Biochemist: The target is EspC, an excreted virulence factor from Thermomonosporaceae: MVMYNGFEVYPAQMRTRATGFTDAGHDLENVKKVLEAALGDGEYIGHDQYAEQFLKNYKPLLESIWQMLDDNAKGLHGVKKGLDDMATTYENANKATTVQA

The starting design is a 92-residue minibinder: MSEEELSEESKKAQENPVEKEIINNLKQILDKFLKFIKQKKNVKIGLKVFKRIHGAVDEFLEKKGYKEAKKEIDEFADEQVKELEKLEEELN

Co-folded model of the target and the binder:
């Protein structure tokens, strides 16, 4: 019981912060979906020779952006998991010092 | 840590972390397009694309209620559009 309040406060704060990271990760995934829908295959750009030249570099650029968003979202979900795992570790230590009926 | 410091840190974590990550990522997206456009490859078409990206991002931020991110992204995008329009005029 000596560390009861400290352990309960830390795990709850960790899980609250973890939710923020996974919320940001979900938001990045949604940003990708919104941009994919808005940008499409570039039909809004037009079909003249300048548009065709732009479109040759358009798809590789978009793929780079999609990969960046995917990587960043994955990283944020990983931070969430790390914080949850740490919270579980503290909760387990707390249970080891508490006798349960 | 003091009780006051812990309370303020909790509020800052709730308000800042999600929007800060979103702002950073959106600026990276816009920056990738800006670098591409500034290589003088299709500045006129690049402006159309940039404005379309900004519009889609702006609508997302408004629907989510991310007012601070919306303000910062709008200010950043508006400044870049002015610079690109000036660059387009100089190329003529």
């Amino acid at each position: 019981m000596v560390m009861y309040n400290g352990f309960e406060v830390y795990p709850a704060q960790m899980r609250t912060r973890a939710t923020g990271f996974t919320d940001a990760g979900h938001d990045l995934e949604n940003v990708k979906k919104v941009l994919e829908a808005a940008l499409g295959d570039g039909e809004y750009i037009g079909h003249d020779q300048y548009a065709e030249q732009f479109l040759k570099n358009y798809k590789p650029l978009l793929e780079s952006i999609w990969q960046m968003l995917d990587d960043n979202a994955k990283g944020l979900h990983g931070v969430k998991k790390g914080l949850d795992d740490m919270a579980t570790t503290y909760e387990n230590a707390n249970k080891a010092t508490t006798v349960q009926a | 840590m003091s009780e006051e410091e812990l309370s303020e840190e909790s509020k800052k974590a709730q308000e800042n972390p999600v929007e800060k990550e979103i702002i950073n990522n959106l600026k990276q997206i816009l920056d990738k397009f800006l670098k591409f456009i500034k290589q003088k490859k299709n500045v006129k078409i690049g402006l159309k694309v940039f404005k379309r990206i900004h519009g889609a991002v702006d609508e997302f931020l408004e629907k989510k209620g991310y007012k601070e991110a919306k303000k910062e992204i709008d200010e950043f995008a508006d400044e870049q559009v002015k610079e690109l329009e000036k660059l387009e005029e100089e190329l003529n």

Where do they meet?

Structural biologist: Every structure here is computed, and each verdict on binding comes from a prediction rather than a measurement. The binder's first two helices cover a helical face of the target, hydrophobic around Leu28, Leu35, Ile65 and Met68, aromatic around Tyr44 and Phe54, with the charged Asp27 at one edge. Each step makes replacements in the parent, the best design so far.

Biochemist: Is binding preserved, improved or reduced following Val49Phe, Ile53Phe and Ala56Val?

Structural biologist: Greatly reduced, in the prediction. Phe49 keeps valine's contacts with target Tyr44, Ile45 and Phe54 and reaches Gly42, Leu55 and Tyr58. Phe53 trades target Leu39 for Leu35, and Val56 settles against Val34 and Leu35. Yet the binder's first helix loses contacts, so the combined bulk may disturb how the helices sit.

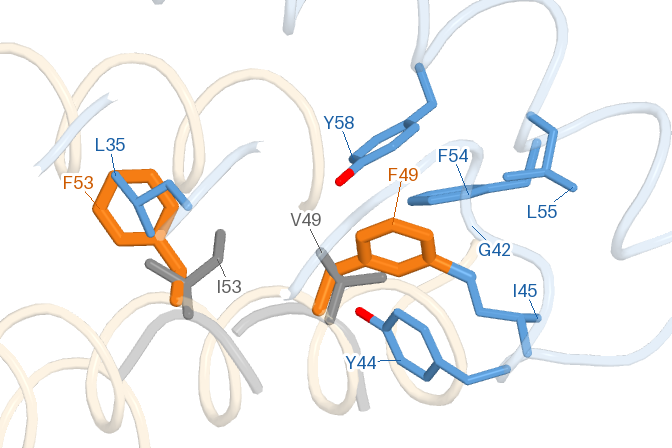
Val49Phe and Ile53Phe, with old side chains in gray, new ones in orange, and target residues including Leu35, Tyr44 and Phe54 in blue. These views use one predicted model apiece and draw its polar contacts as dashes; some don't hold up in repeat predictions, and the text doesn't count them.

Biochemist: Is binding diminished in the Glu21Pro, Ile22Arg, Arg52Glu variant?

Structural biologist: Yes, severely in the model, which cannot place the binder reliably. In the parent, Ile22 lies against target Asp27 and Leu28, and Arg52 hydrogen-bonds to the target's Ala38 backbone. Proline can disrupt a helix, and the other replacements alter charge, but their effects cannot be separated.

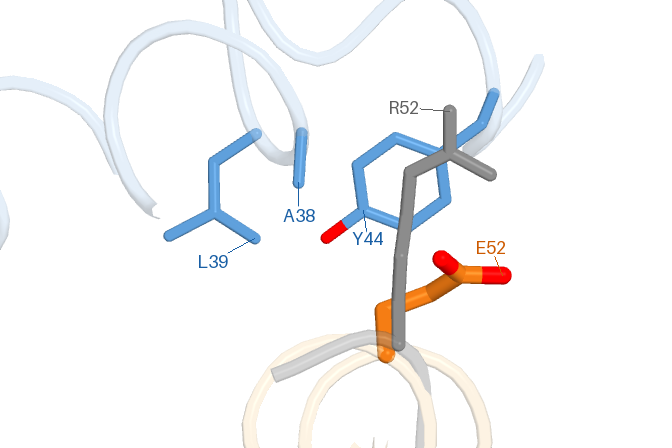
Arg52Glu with target Ala38, Leu39 and Tyr44.

Biochemist: Pro17Met, Glu21Ile and Gln28Lys: good idea or bad idea?

Structural biologist: Good idea; predicted affinity rises, and this becomes the parent. Proline made no lasting contact, whereas Met17 rests on target Gly20 and Phe21. Ile21 keeps glutamate's partners, target Ala24 and Leu76, and adds Phe21. Lys28 touches target Met68, as glutamine did. Hydrophobic, helix-compatible side chains plausibly suit this nonpolar patch, though the credit is shared.

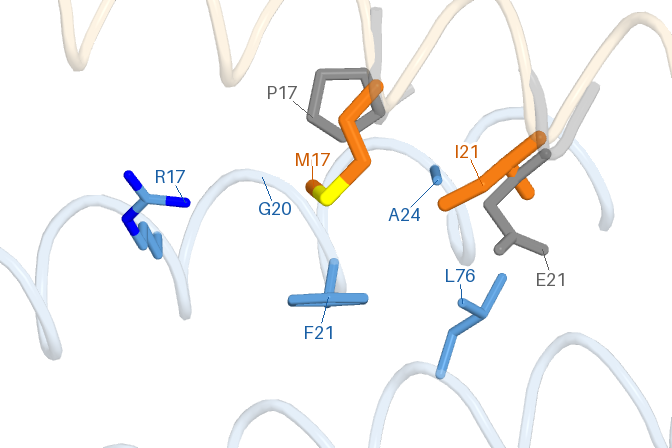
Glu21Ile and Pro17Met with target Gly20, Phe21, Ala24 and Leu76.

Biochemist: What happens to binding after Leu6Asn, Ile22Trp and Arg52Phe?

Structural biologist: It is predicted to fall sharply, with no trustworthy arrangement of the complex. Leu6 had no stable contact to lose. Tryptophan may be too large beside target Asp27 and Leu28, and phenylalanine cannot make arginine's hydrogen bond, but those are only guesses.

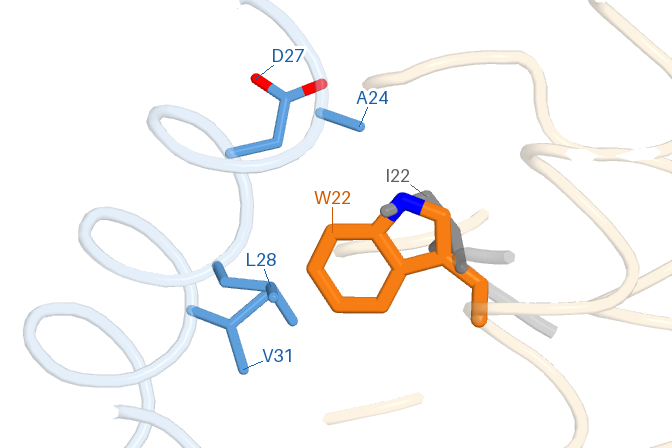
Ile22Trp with target Ala24, Asp27, Leu28 and Val31.

Biochemist: Do Ile21Phe, Gly46Met and Lys64Asn diminish binding?

Structural biologist: Yes, the computed loss is large. Phe21 leaves target Phe21 and Ala24 for Leu28 and Asn72, keeping Leu76. Met46 finds no steady partner. Neutral Asn64 gives up lysine's salt bridge to target Asp27, a plausible cost, although the shifted ring could matter too.

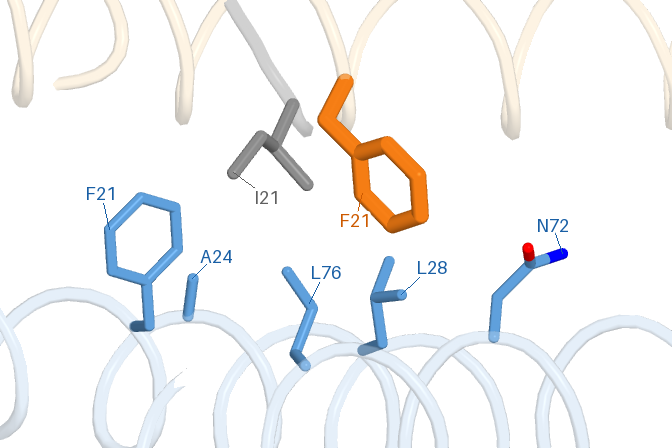
Ile21Phe with target Phe21, Ala24, Leu28, Asn72 and Leu76.

Biochemist: Are Gln14Asn, Phe36Leu and Lys40Gln a good idea or a bad one?

Structural biologist: A good one: modelled binding strengthens, and all three carry into the new parent. Where glutamine merely rested on target Thr16 and Gly20, the shorter Asn14 hydrogen-bonds to Arg17 and the Thr16 backbone. Leu36 retains the ring's contacts with target Phe54, Asn57, Tyr58 and Leu61, while Gln40 moves from Asn57 to Phe54. Binder Leu6 also reaches target Tyr10 and Gln13. The new hydrogen bonds may contribute, but no replacement is isolated.

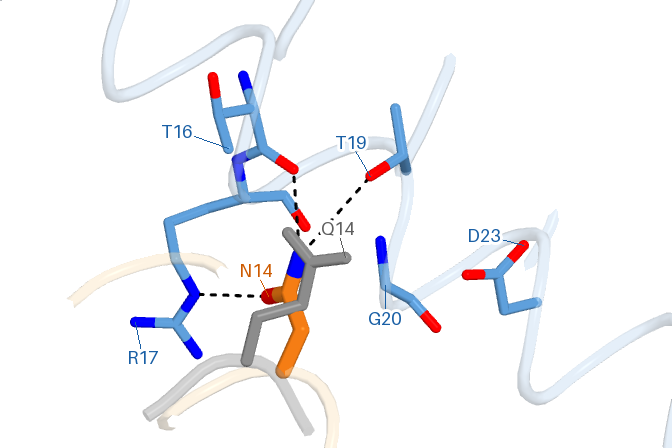
Gln14Asn with target Thr16, Arg17 and Gly20.

Biochemist: Do Asn14Tyr, Leu26Val and Gln40Tyr preserve, improve or reduce binding?

Structural biologist: They reduce it, as predicted here. Tyr14 still hydrogen-bonds to target Arg17 but loses the Thr16 backbone bond. The shorter Val26 no longer reaches target Val31, and Tyr40 exchanges Phe54 for a hydrogen bond to Asn57. Binder Leu6 and Ile22 lose contacts too, suggesting a looser first helix.

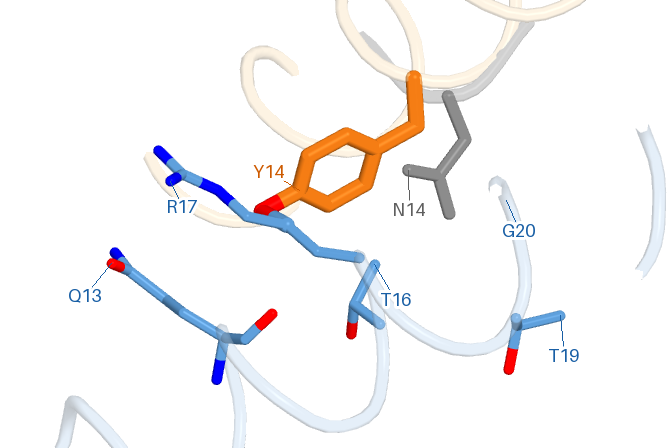
Asn14Tyr with target Gln13, Thr16, Arg17 and Gly20.

Biochemist: Is binding diminished with Ile21Val, Phe33Leu and Val49Asp?

Structural biologist: No, it is predicted to stay about level, so the parent stands. Val21 swaps target Leu76 for Leu28. Leu33 keeps target Tyr58 but lets go of Leu61, Leu62 and Ile65. Asp49 hydrogen-bonds to target Tyr44 and Tyr58, whose hydroxyls can accommodate a carboxylate, and that may offset the lost packing.

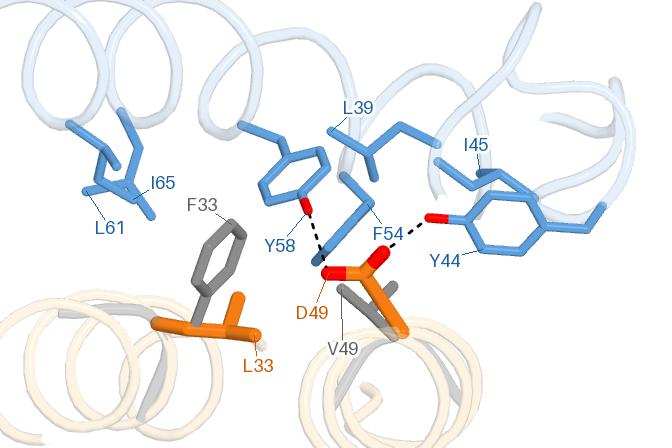
Val49Asp and Phe33Leu with target Tyr44, Tyr58, Leu61 and Ile65.

Biochemist: Leu36Tyr, Ile45Tyr and Ile53Leu: good or bad for binding?

Structural biologist: Neither, really. Computed binding holds steady and the parent stays. Tyr36 adds hydrogen bonds to the target backbone around Phe54, Tyr45 adds one to target Asp48, and Leu53 touches target Leu35 as well as Leu39. Binder Leu6, Lys32 and Phe33 each lose some contact, perhaps cancelling the gains.

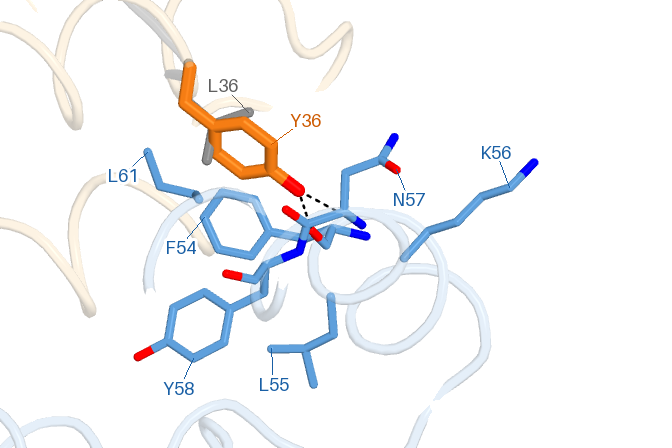
Leu36Tyr with target Phe54, Asn57, Tyr58 and Leu61.

Biochemist: Is binding preserved, improved or reduced following Asn25Tyr, Ile29Trp and Leu36Phe?

Structural biologist: Reduced, according to the model. Tyr25 gains target Leu76 but forfeits asparagine's hydrogen bond to Asn72. Trp29 meets the same target residues as isoleucine, Leu35, Ile65, Met68 and Leu69, so its extra volume may just crowd them. Phe36 restores the starting residue without changing partners.

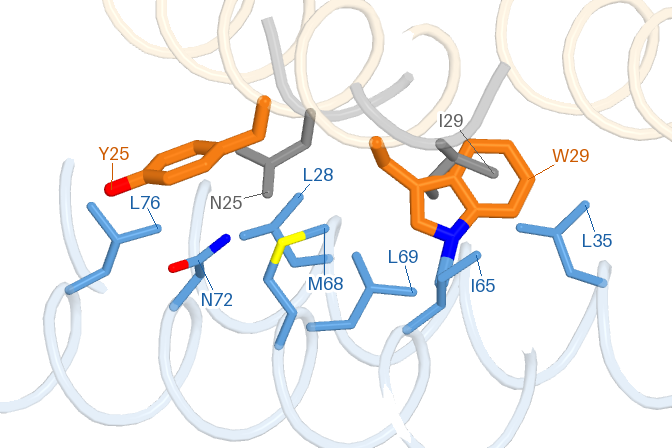
Ile29Trp and Asn25Tyr with target Leu28, Leu35, Ile65, Met68 and Asn72.

Biochemist: Does the Ile21Arg, Ile29Val, Phe60Tyr variant lose binding?

Structural biologist: No, predicted binding is essentially undiminished, though the parent remains. Arg21 keeps only target Leu76, and Val29 only Ile65. Tyr60 preserves the ring's packing on target Asp27, Asn30 and Val31 and adds a hydrogen bond to Asp27, possibly compensating.

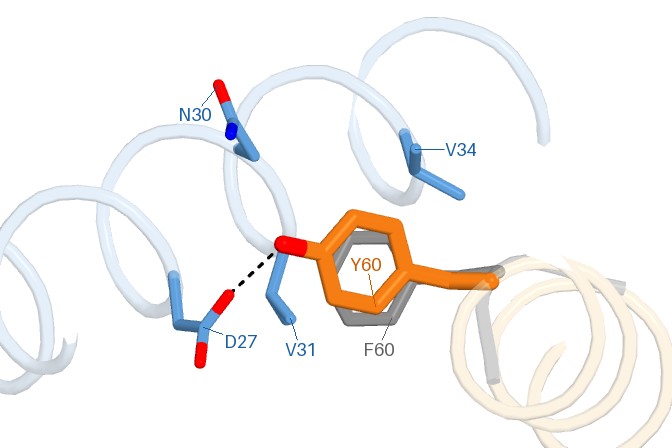
Phe60Tyr with target Asp27, Asn30, Val31 and Val34.

Biochemist: Good idea or bad idea: Ile22Tyr, Ile45Ser and Lys48Tyr?

Structural biologist: Bad idea; modelled binding drops steeply. Tyr22 adds target Val31 and a bond to the Asp27 backbone, but binder Phe60 loses Asp27, which hints at crowding. Little Ser45 holds target Phe54 while abandoning Tyr50 and Ala51. Tyr48 loses lysine's hydrogen bond to the target's Tyr44 backbone. Any of these could contribute.

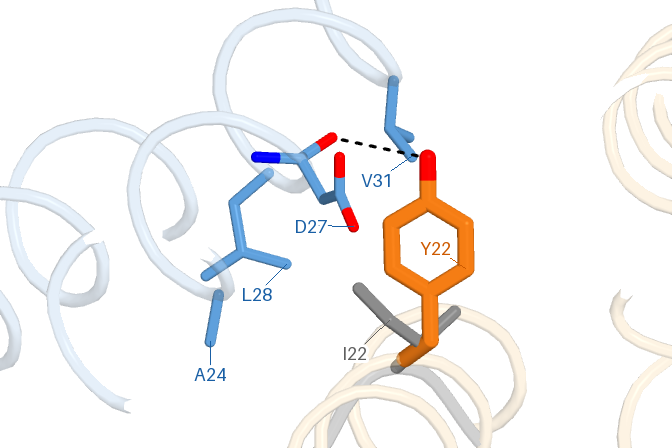
Ile22Tyr with target Ala24, Asp27, Leu28 and Val31.

Biochemist: How does binding fare with Ile21Val, Arg52Ala and Val57Gly?

Structural biologist: It is predicted to be preserved, leaving the parent in place. Val21 again trades target Leu76 for Leu28, and Val57 only grazed target Leu35 anyway. Ala52 keeps target Tyr44 but drops Leu39 and the Ala38 backbone bond. Losing that bond therefore seems insufficient to explain the earlier collapses involving position 52.

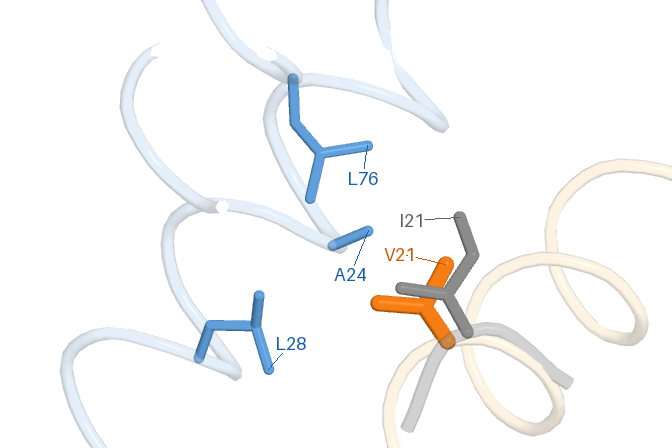
Ile21Val with target Ala24, Leu28 and Leu76.

Biochemist: Is binding diminished by Ile22Val, Gly46Gln and Phe60Leu?

Structural biologist: No, the prediction is about the same, and so the parent is kept. Val22 retains target Asp27 but not Leu28, and Gln46 makes no lasting contact. Leu60 shifts from target Asp27 and Asn30 to Val34 and Leu35, keeping Val31. Those are natural partners for an aliphatic side chain.

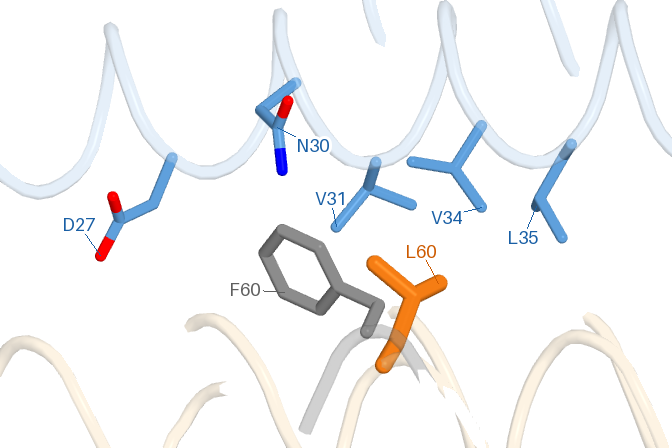
Phe60Leu with target Asp27, Asn30, Val31, Val34 and Leu35.

Biochemist: Ser10Glu, Val18Ala and Val49Ile: a good move or a bad one?

Structural biologist: A bad one, with predicted affinity falling. Glu10 loses serine's hydrogen bond to target Gln13 and its contact with Arg17. Ala18 keeps target Ala24 but no longer covers Gly20, and binder Leu6 disengages. Ile49 has the same partners as valine, so its contacts explain nothing.

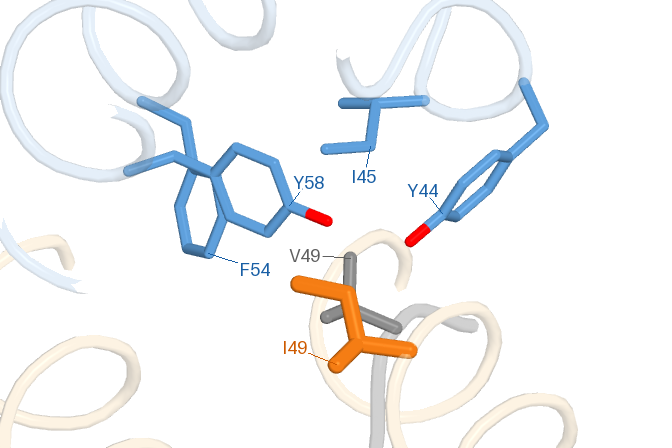
Val49Ile with target Tyr44, Ile45, Phe54 and Tyr58.

Biochemist: Is binding preserved, improved or reduced following Ser10Glu, Ile22Val and Glu89Lys?

Structural biologist: Preserved, in the model. Glu10 touches target Gln13 without the hydrogen bond, Val22 again keeps only target Asp27, and position 89 has no steady contact either way. Since Glu10 is tolerated here and Leu6 again disengages, suspicion for the previous step's loss shifts toward Val18Ala or Val49Ile.

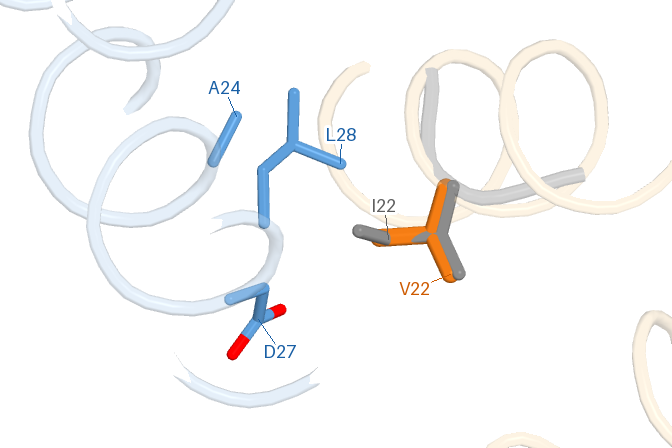
Ile22Val with target Ala24, Asp27 and Leu28.

Biochemist: Which design is best overall?

Structural biologist: The parent from the sixth step, carrying Gln14Asn, Pro17Met, Glu21Ile, Gln28Lys, Phe36Leu and Lys40Gln. It has a confidently modelled interface and is predicted to bind far better than the start.

Its sequence is: MSEEELSEESKKANENMVEKIIINNLKKILDKFLKLIKQQKNVKIGLKVFKRIHGAVDEFLEKKGYKEAKKEIDEFADEQVKELEKLEEELN

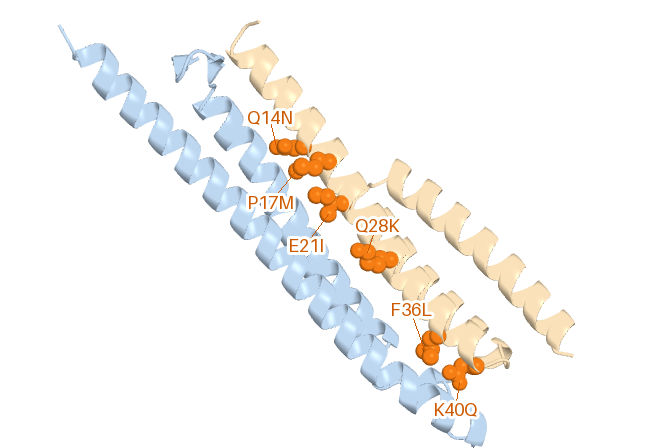
The whole final complex, with the target in pale blue, the binder in pale orange and side chains that differ from the start as orange spheres.

Biochemist: So what does this target want from a binder?

Structural biologist: The predictions favor a hydrophobic stripe along the first helix: Met17, Val18 and Ile21 over target Gly20 to Ala24, Ile22 and Leu26 over Leu28 and Val31, and Ile29, Phe33 and Leu36 over the patch containing Ile65, Leu61 and Phe54. From the second helix, binder Ile45, Val49 and Ile53 cover the region of target Phe54, Tyr44 and Leu39.

They also favor polar partners around that stripe: binder Asn14 for target Thr16 and Arg17, Asn25 for Asn72, Lys48 for the Tyr44 backbone, and Lys64 and Tyr66 for Asp27. Positions 21, 36 and 60 accept some variety, and 49 can take an aspartate.

Because replacements came in groups, the warnings are inferences. The predictions argue against large residues at binder position 22, aromatic bulk at 21, 25, 29, 49 and 53, proline at 21, and giving up the Lys64 salt bridge or Ile45's packing. Extra contacts from a larger side chain often bring no predicted gain.